Designing a minibinder against a PIN domain-containing protein

The target was a PIN domain-containing protein from Gammaproteobacteria, or possibly one domain of it. Its site was a mostly helical surface, where alanine, valine and leucine side chains lay among lysines and glutamines.

Target sequence: MISIDTNILVRVLTGDDKEQAAKAKRLFLDEHIYITKTVVLETEWVLRYAYAFSAAAIAGAFVKLLGQQNVTVEDTLHVAEATKLLQKGLDFADALHLICSQNHTFVTLDKKLKTKADNAGLETVRLL

Starting binder, 82 residues: GLTREEMFDAFMELGGLLPEGLTAEELAERIIALMRLLVPNPDPDTAEFLRQIREAAGDSEKAQDLLINFGADQVIKRVRSQ

Co-folded model of the target and the binder:
């Protein structure tokens, strides 16, 4: 089993830089792949800001990634739940923080985050 | 019939990505046709998903939300059943 960085994951998801994407694709064909949740988090940011992917496109890519039999993502349950929250308008970083903290009260100064979390049905968020 | 894992693998081939050049209705019909072939006797969650996709055929945004939520939920079920 090998672990990959954000650059490799971005290449396989976008096909950008055809030579690097071909190398990344070979890894996914030949190996069992481990992906840390922090690489998933960074990948979301890169796809959104560098490639202008919509929330739906990113969420779809992550669902497909999570479902691959040769791919294991750290904290798969949390990452899957956070991916669903992208469709409810949460920033993926916020979604992941809230899901990973769901057994605790999550305290924030961000009124918009509190509102979005409430609208998404998350009951563990308190505005300070 | 297909096992739960085989059904999940087939659904993951459909992905959550918006196919280029397809309307929401065309996407919904492809999903329904594939699931009917692979899962002739769907469990209640899959049957409800197929009903909702059929109802969302004219709304690509709603169809995408349904696909993403169903796909994520199937991943969660698989992990929890291990």
């Amino acid at each position: 089993m090998i672990s990959i960085d954000t650059n490799i994951l971005v290449r396989v998801l976008t096909g950008d830089d055809k030579e690097q994407a071909a190398k990344a694709k070979r890894l996914f064909l030949d190996e069992h792949i481990y992906i840390t949740k922090t690489v998933v988090l960074e990948t979301e940011w890169v796809l959104r800001y560098a490639y202008a992917f919509s929330a739906a496109a990113i969420a779809g890519a992550f669902v497909k990634l999570l479902g691959q039999q040769n791919v294991t993502v750290e904290d798969t349950l949390h990452v899957a739940e956070a991916t669903k929250l992208l469709q409810k308008g949460l920033d993926f970083a916020d979604a992941l923080h809230l899901i990973c903290s769901q057994n605790h009260t999550f305290v924030t100064l961000d009124k918009k985050l509190k509102t979005k979390a409430d609208n998404a049905g998350l009951e563990t968020v308190r505005l300070l | 019939g297909l096992t739960r894992e085989e059904m999940f693998d087939a659904f993951m081939e459909l992905g959550g990505l918006l196919p280029e050049g397809l309307t929401a209705e065309e996407l919904a019909e492809r999903i329904i046709a594939l699931m009917r072939l692979l899962v002739p006797n769907p469990d209640p969650d899959t049957a409800e998903f197929l009903r909702q996709i059929r109802e969302a055929a004219g709304d690509s945004e709603k169809a995408q939300d349904l696909l993403i939520n169903f796909g994520a939920d199937q991943v969660i079920k698989r992990v929890r059943s291990q």

At the start, helix 4 of the binder made most of the interface. Its I68, A72, V75, I76 and V79 formed a nonpolar stripe, with polar contacts from D65, D73 and R78, while helix 1 reached the target through M12. All structures were predicted, and each verdict on binding was computed from the modelled interface, not measured. Every mutant was made from the running best and compared with it, and its substitutions were carried forward only where stated.

1. V75F, in helix 4, was expected to reduce affinity. Valine had rested against target L66, whereas with phenylalanine the binder could not be placed reliably. The aromatic ring was probably too large for the space that valine filled.

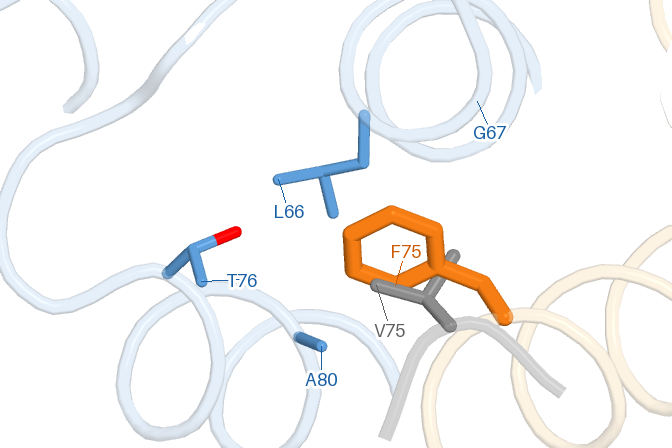
V75F near target L66, G67, T76 and A80, with the old side chain gray, the new one orange and target residues blue. Dashes in these pictures mark polar contacts in a single prediction; the description keeps to bonds found in a majority of the models.

2. D9W, in helix 1, left predicted affinity about the same. Aspartate had no lasting partner on the target. Tryptophan lay across target V63, K64, G67 and Q68 and hydrogen-bonded to the G67 backbone, while binder F8 reached target V63. The added contacts brought no evident benefit.

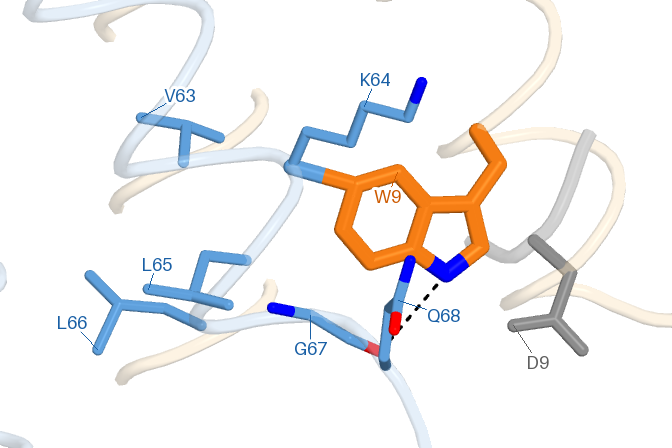
D9W beside target V63, K64, G67 and Q68, with the old binder laid onto the new pose.

3. A reduction in affinity was expected from I68T, in helix 4. Isoleucine had sat against target A56, A59 and Q87, and the mutant's position on the target was uncertain. Threonine keeps the branching but is smaller and carries a hydroxyl, which likely made it a poorer cover for the alanine methyl groups.

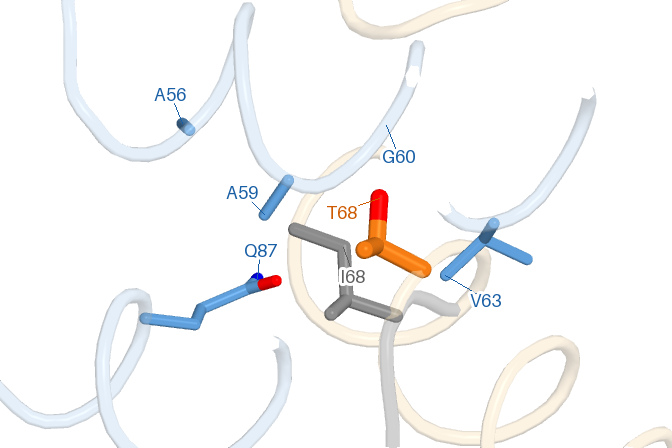
I68T with target A56, A59 and Q87.

4. Together, I76S and V79P in helix 4 were expected to reduce affinity greatly. Binder I76 had touched target L77, A80 and E81, and binder V79 had touched target T76 and L77. No dependable complex emerged for the mutant. Serine removes nonpolar surface and proline tends to disrupt a helix, so either or both could have been responsible.

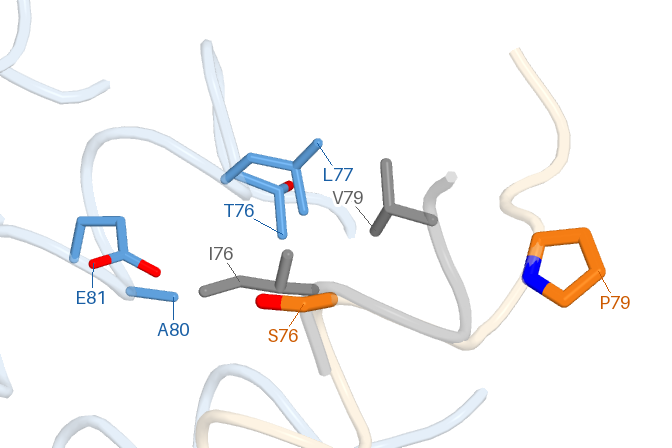
I76S and V79P opposite target T76, L77, A80 and E81.

5. F11Q, in helix 1, was expected to enhance affinity greatly, and this mutant became the running best. Phenylalanine had made no consistent contact, but glutamine hydrogen-bonded to target Q68. Binder E5 also came against target K25 and formed a salt bridge. An amide can both donate and accept hydrogen bonds, and pairing the glutamines may have helped helix 1 settle onto the target.

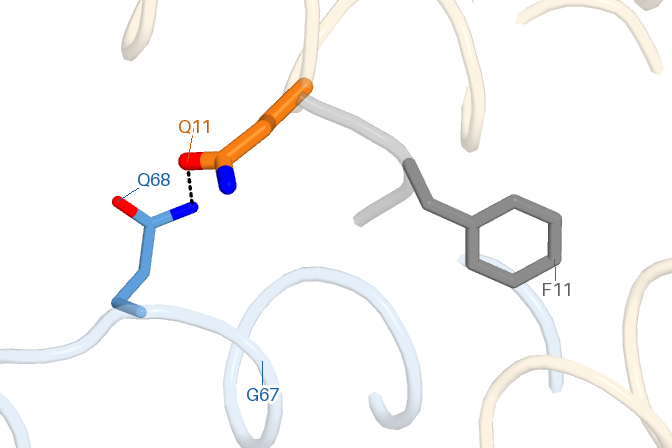
F11Q near target G67 and Q68, with the old binder laid onto the new pose.

6. With A72V, in helix 4, expected affinity was essentially unchanged. Alanine had touched target K84, and valine reached target A80 and T83 as well. A hydrogen bond from binder D65 to target Q87, seen in the starting design, also returned. There seemed to be room for the larger side chain, without a clear reward in this mutant.

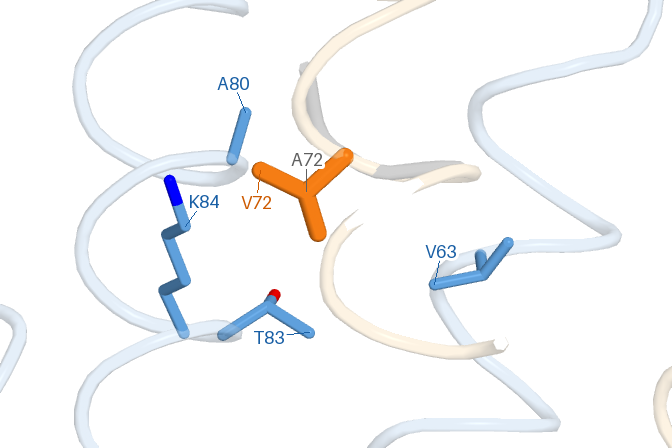
A72V among target A80, T83 and K84.

7. R78Q, in helix 4, was expected to reduce affinity. Arginine had hydrogen-bonded to the backbone of target L66 and G67, while glutamine found no regular partner. The shorter, neutral side chain probably could not reach the carbonyl oxygens that suited arginine's guanidinium group.

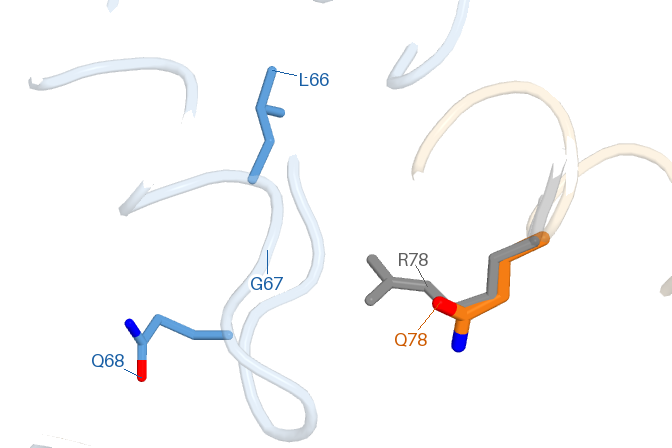
R78Q beside target L66, G67 and Q68.

8. For I76D, the expectation was reduced affinity. Isoleucine had spanned target L77, A80 and E81, but aspartate kept only L77. Binder R80 lost its own contact with target L77, although binder D65 regained its bond to target Q87. A short, negative side chain was plausibly ill suited to a nonpolar patch bordered by a glutamate.

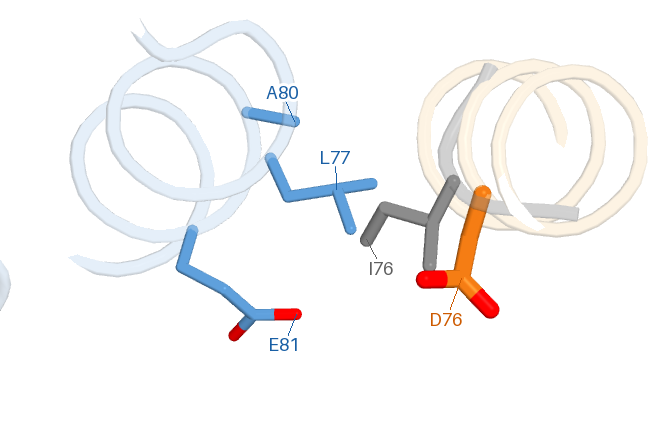
I76D facing target L77, A80 and E81.

9. The pairing of D9L in helix 1 with I68L in helix 4 was expected to reduce affinity sharply. In the running best, binder D9 now formed a salt bridge with target K25, and binder I68 still met target A56, A59 and Q87. The mutant had no trustworthy placement. Loss of the charge, the different branching of leucine, or both may have mattered.

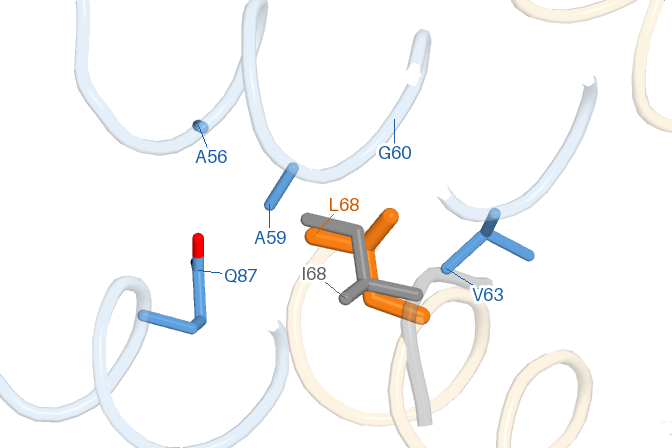
I68L near target A56, A59, V63 and Q87.

10. A large reduction in affinity was expected for I68Y. Isoleucine's fit against target A56, A59 and Q87 gave way to a complex too uncertain to interpret. Small target residues let a helix approach closely, which probably left little room for a tyrosine ring.

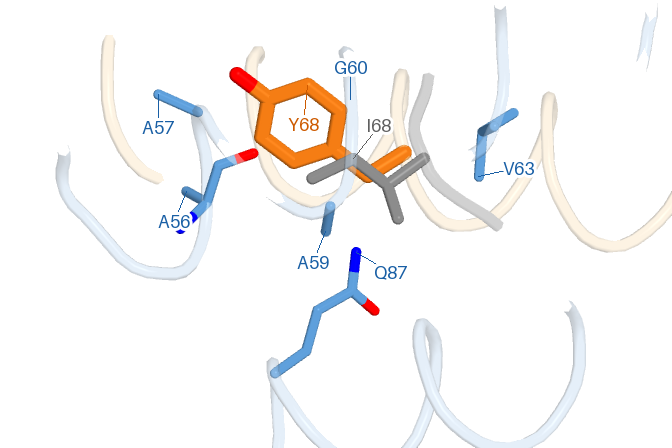
I68Y alongside target A56, A59, G60 and Q87.

11. D9E was expected to reduce affinity. Glutamate kept the salt bridge to target K25, and binder D65 again bonded to target Q87, but binder E5 no longer lay closely against K25. The extra methylene may have disturbed how the binder's acidic residues shared that lysine. Conserving the charge was not enough.

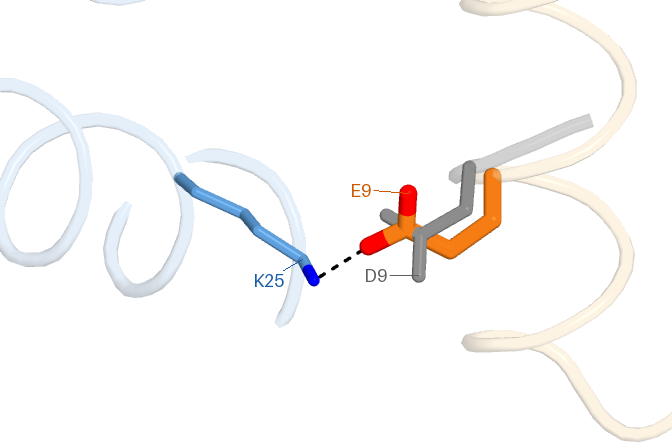
D9E next to target K25.

12. With I76M, affinity was expected to fall. Methionine touched target L77, A80 and E81 just as isoleucine had, and binder R80 gained a salt bridge to target E81, so the contacts did not explain the result. Possibly the stiffer, branched isoleucine fitted more snugly and gave up less freedom on binding.

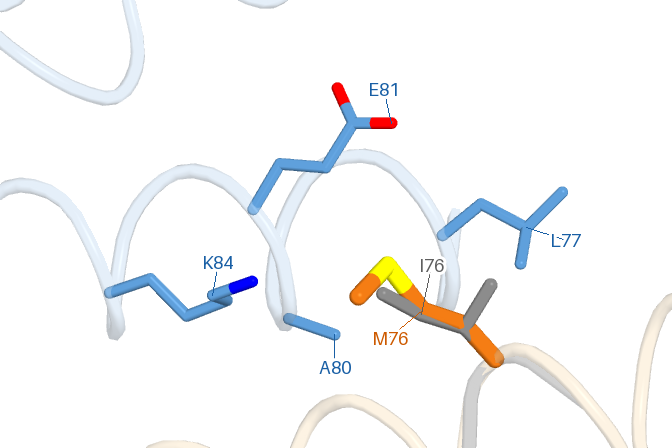
I76M with target L77, A80, E81 and K84.

13. I68K was expected to reduce affinity substantially. Where isoleucine had covered target A56, A59 and Q87, lysine yielded no convincing arrangement. Burying a charge against alanines was a likely cost. Along with the threonine and tyrosine mutants, this suggested a position sensitive to both size and polarity.

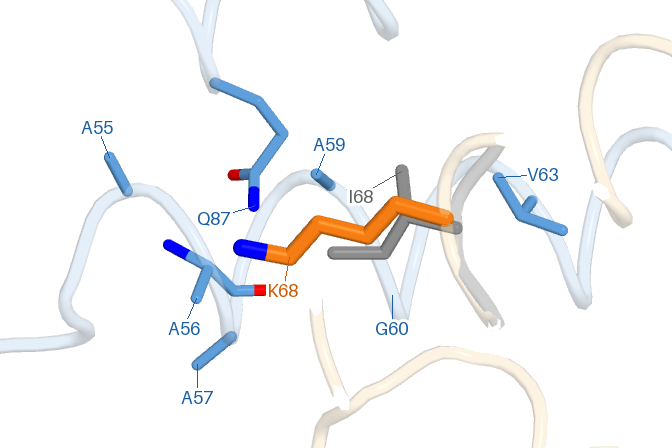
I68K near target A56, A59 and Q87, with the mutant laid onto the earlier design's pose.

14. P19E, in helix 1, was expected to enhance affinity substantially and was carried into the running best. Proline had not engaged the target in any lasting way. Glutamate leaned against target F53 and formed a salt bridge with target K64, and binder D65 recovered its bond to target Q87. Glutamate seemed to suit this mixed surface, offering methylenes to the ring and a carboxylate to the lysine. Removing proline may also have steadied the helix.

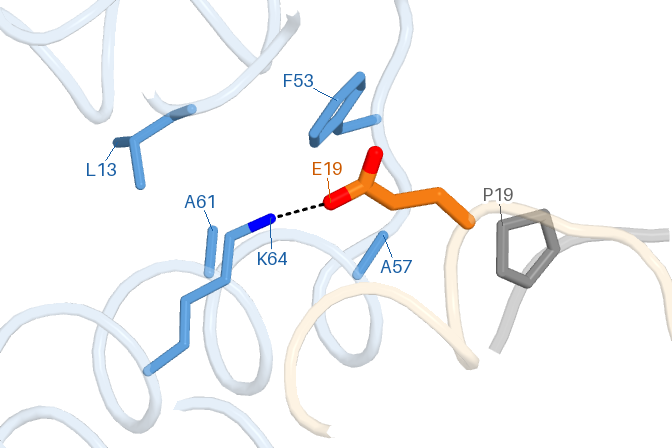
P19E among target L13, F53 and K64.

15. Combining M12W and E19Q, both in helix 1, made little difference to expected affinity. Binder M12 had by now been lying against target V12, L13 and K64. Tryptophan kept these, added target F28, L65 and Q68, and hydrogen-bonded to the V12 backbone, while its own backbone bonded to K64. Binder Q19 still touched target F53 but lacked the salt bridge. A gain and a loss may have cancelled, though neither substitution was tested alone.

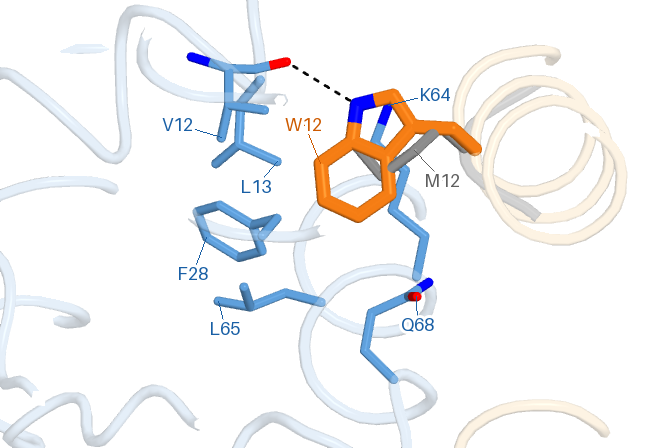
M12W surrounded by target V12, L13, F28, K64, L65 and Q68.

16. G21D, in a loop, together with A72V was expected to enhance affinity, and both joined the running best. Neither glycine nor aspartate at position 21 held a contact with the target. Valine again extended alanine's contact with target K84 to A80 and T83. Binder N69 also met target K84, while binder R80 left target L77. The earlier neutral result for A72V hinted at a role for G21D, but it predated P19E, so the credit could not be assigned.

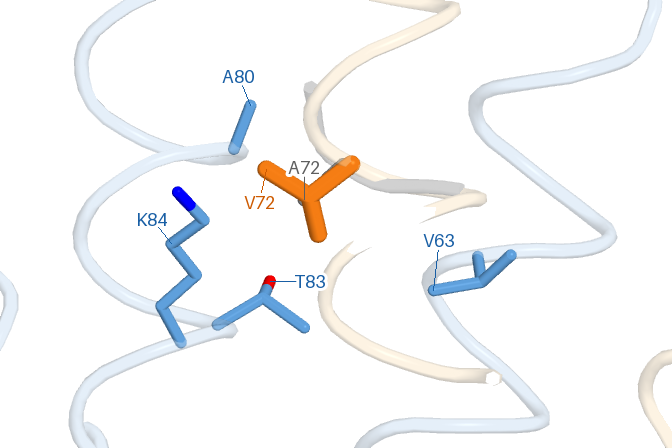
A72V opposite target V63, A80, T83 and K84.

17. Reduced affinity was expected from F8M, in helix 1. Phenylalanine had nestled among target K25, F28, L29 and Q68, and methionine kept all but Q68. Binder R4 also lost its hydrogen bond to the target F28 backbone and its contact with target L29. The broad, rigid ring probably helped hold this end of the helix in place.

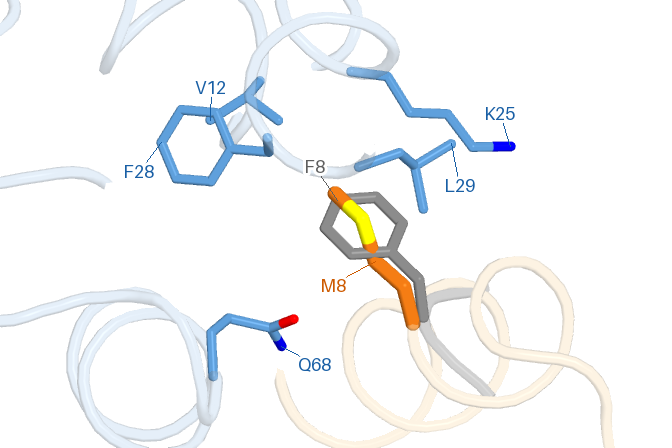
F8M beside target K25, F28, L29 and Q68.

18. L18M, in helix 1, was expected to leave affinity much as it was. Leucine had touched target A56, and methionine reached target A57 too. Either nonpolar side chain appeared adequate for these alanines, and leucine stayed.

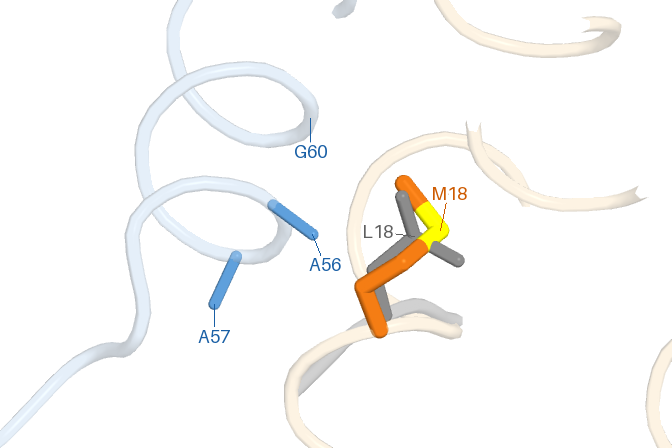
L18M near target A56, A57 and G60.

The best design overall was mutant 16, which carried F11Q, P19E, G21D and A72V. Its complex was predicted with confidence, and its expected affinity was far above that of the starting binder.

Final sequence: GLTREEMFDAQMELGGLLEEDLTAEELAERIIALMRLLVPNPDPDTAEFLRQIREAAGDSEKAQDLLINFGVDQVIKRVRSQ

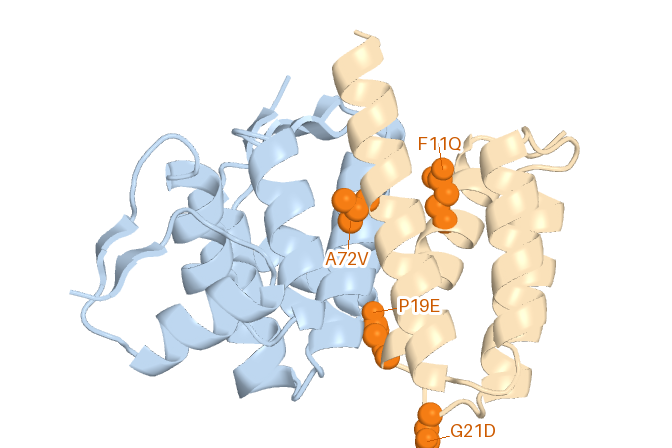
The whole final complex, with the target pale blue, the binder pale orange and side chains that differ from the start as orange spheres.

Taken together, the predictions favored a binder that engaged this target with both helix 4 and helix 1. On helix 4 they favored compact, branched, nonpolar side chains: I68 against target A56 and A59, V75 against target L66, and I76 against target L77 and A80. Binder V72 and V79 continued that stripe, although their individual worth was less clear. At its edge, the long, positive R78 was preferred for reaching the backbone of target L66 and G67.

On helix 1, the predictions favored an aromatic F8 beside target F28 and L29, along with well-matched polar residues: the amide of Q11 for target Q68, the carboxylate of E19 for target K64, and the short acid D9, accompanied by E5, for target K25. Binder M12 and L18 added nonpolar contacts and appeared more tolerant of change.

The substitutions to avoid, by these predictions, were aromatic rings at binder positions 68 and 75, polar or charged groups at 68 and 76, flexible methionine at 8 and 76, a longer acid at 9 and a shorter, neutral side chain at 78. Extra contacts alone were a poor guide. The largest predicted gains came where a residue with no lasting target contact was replaced by one that paired with a nearby polar side chain of the target.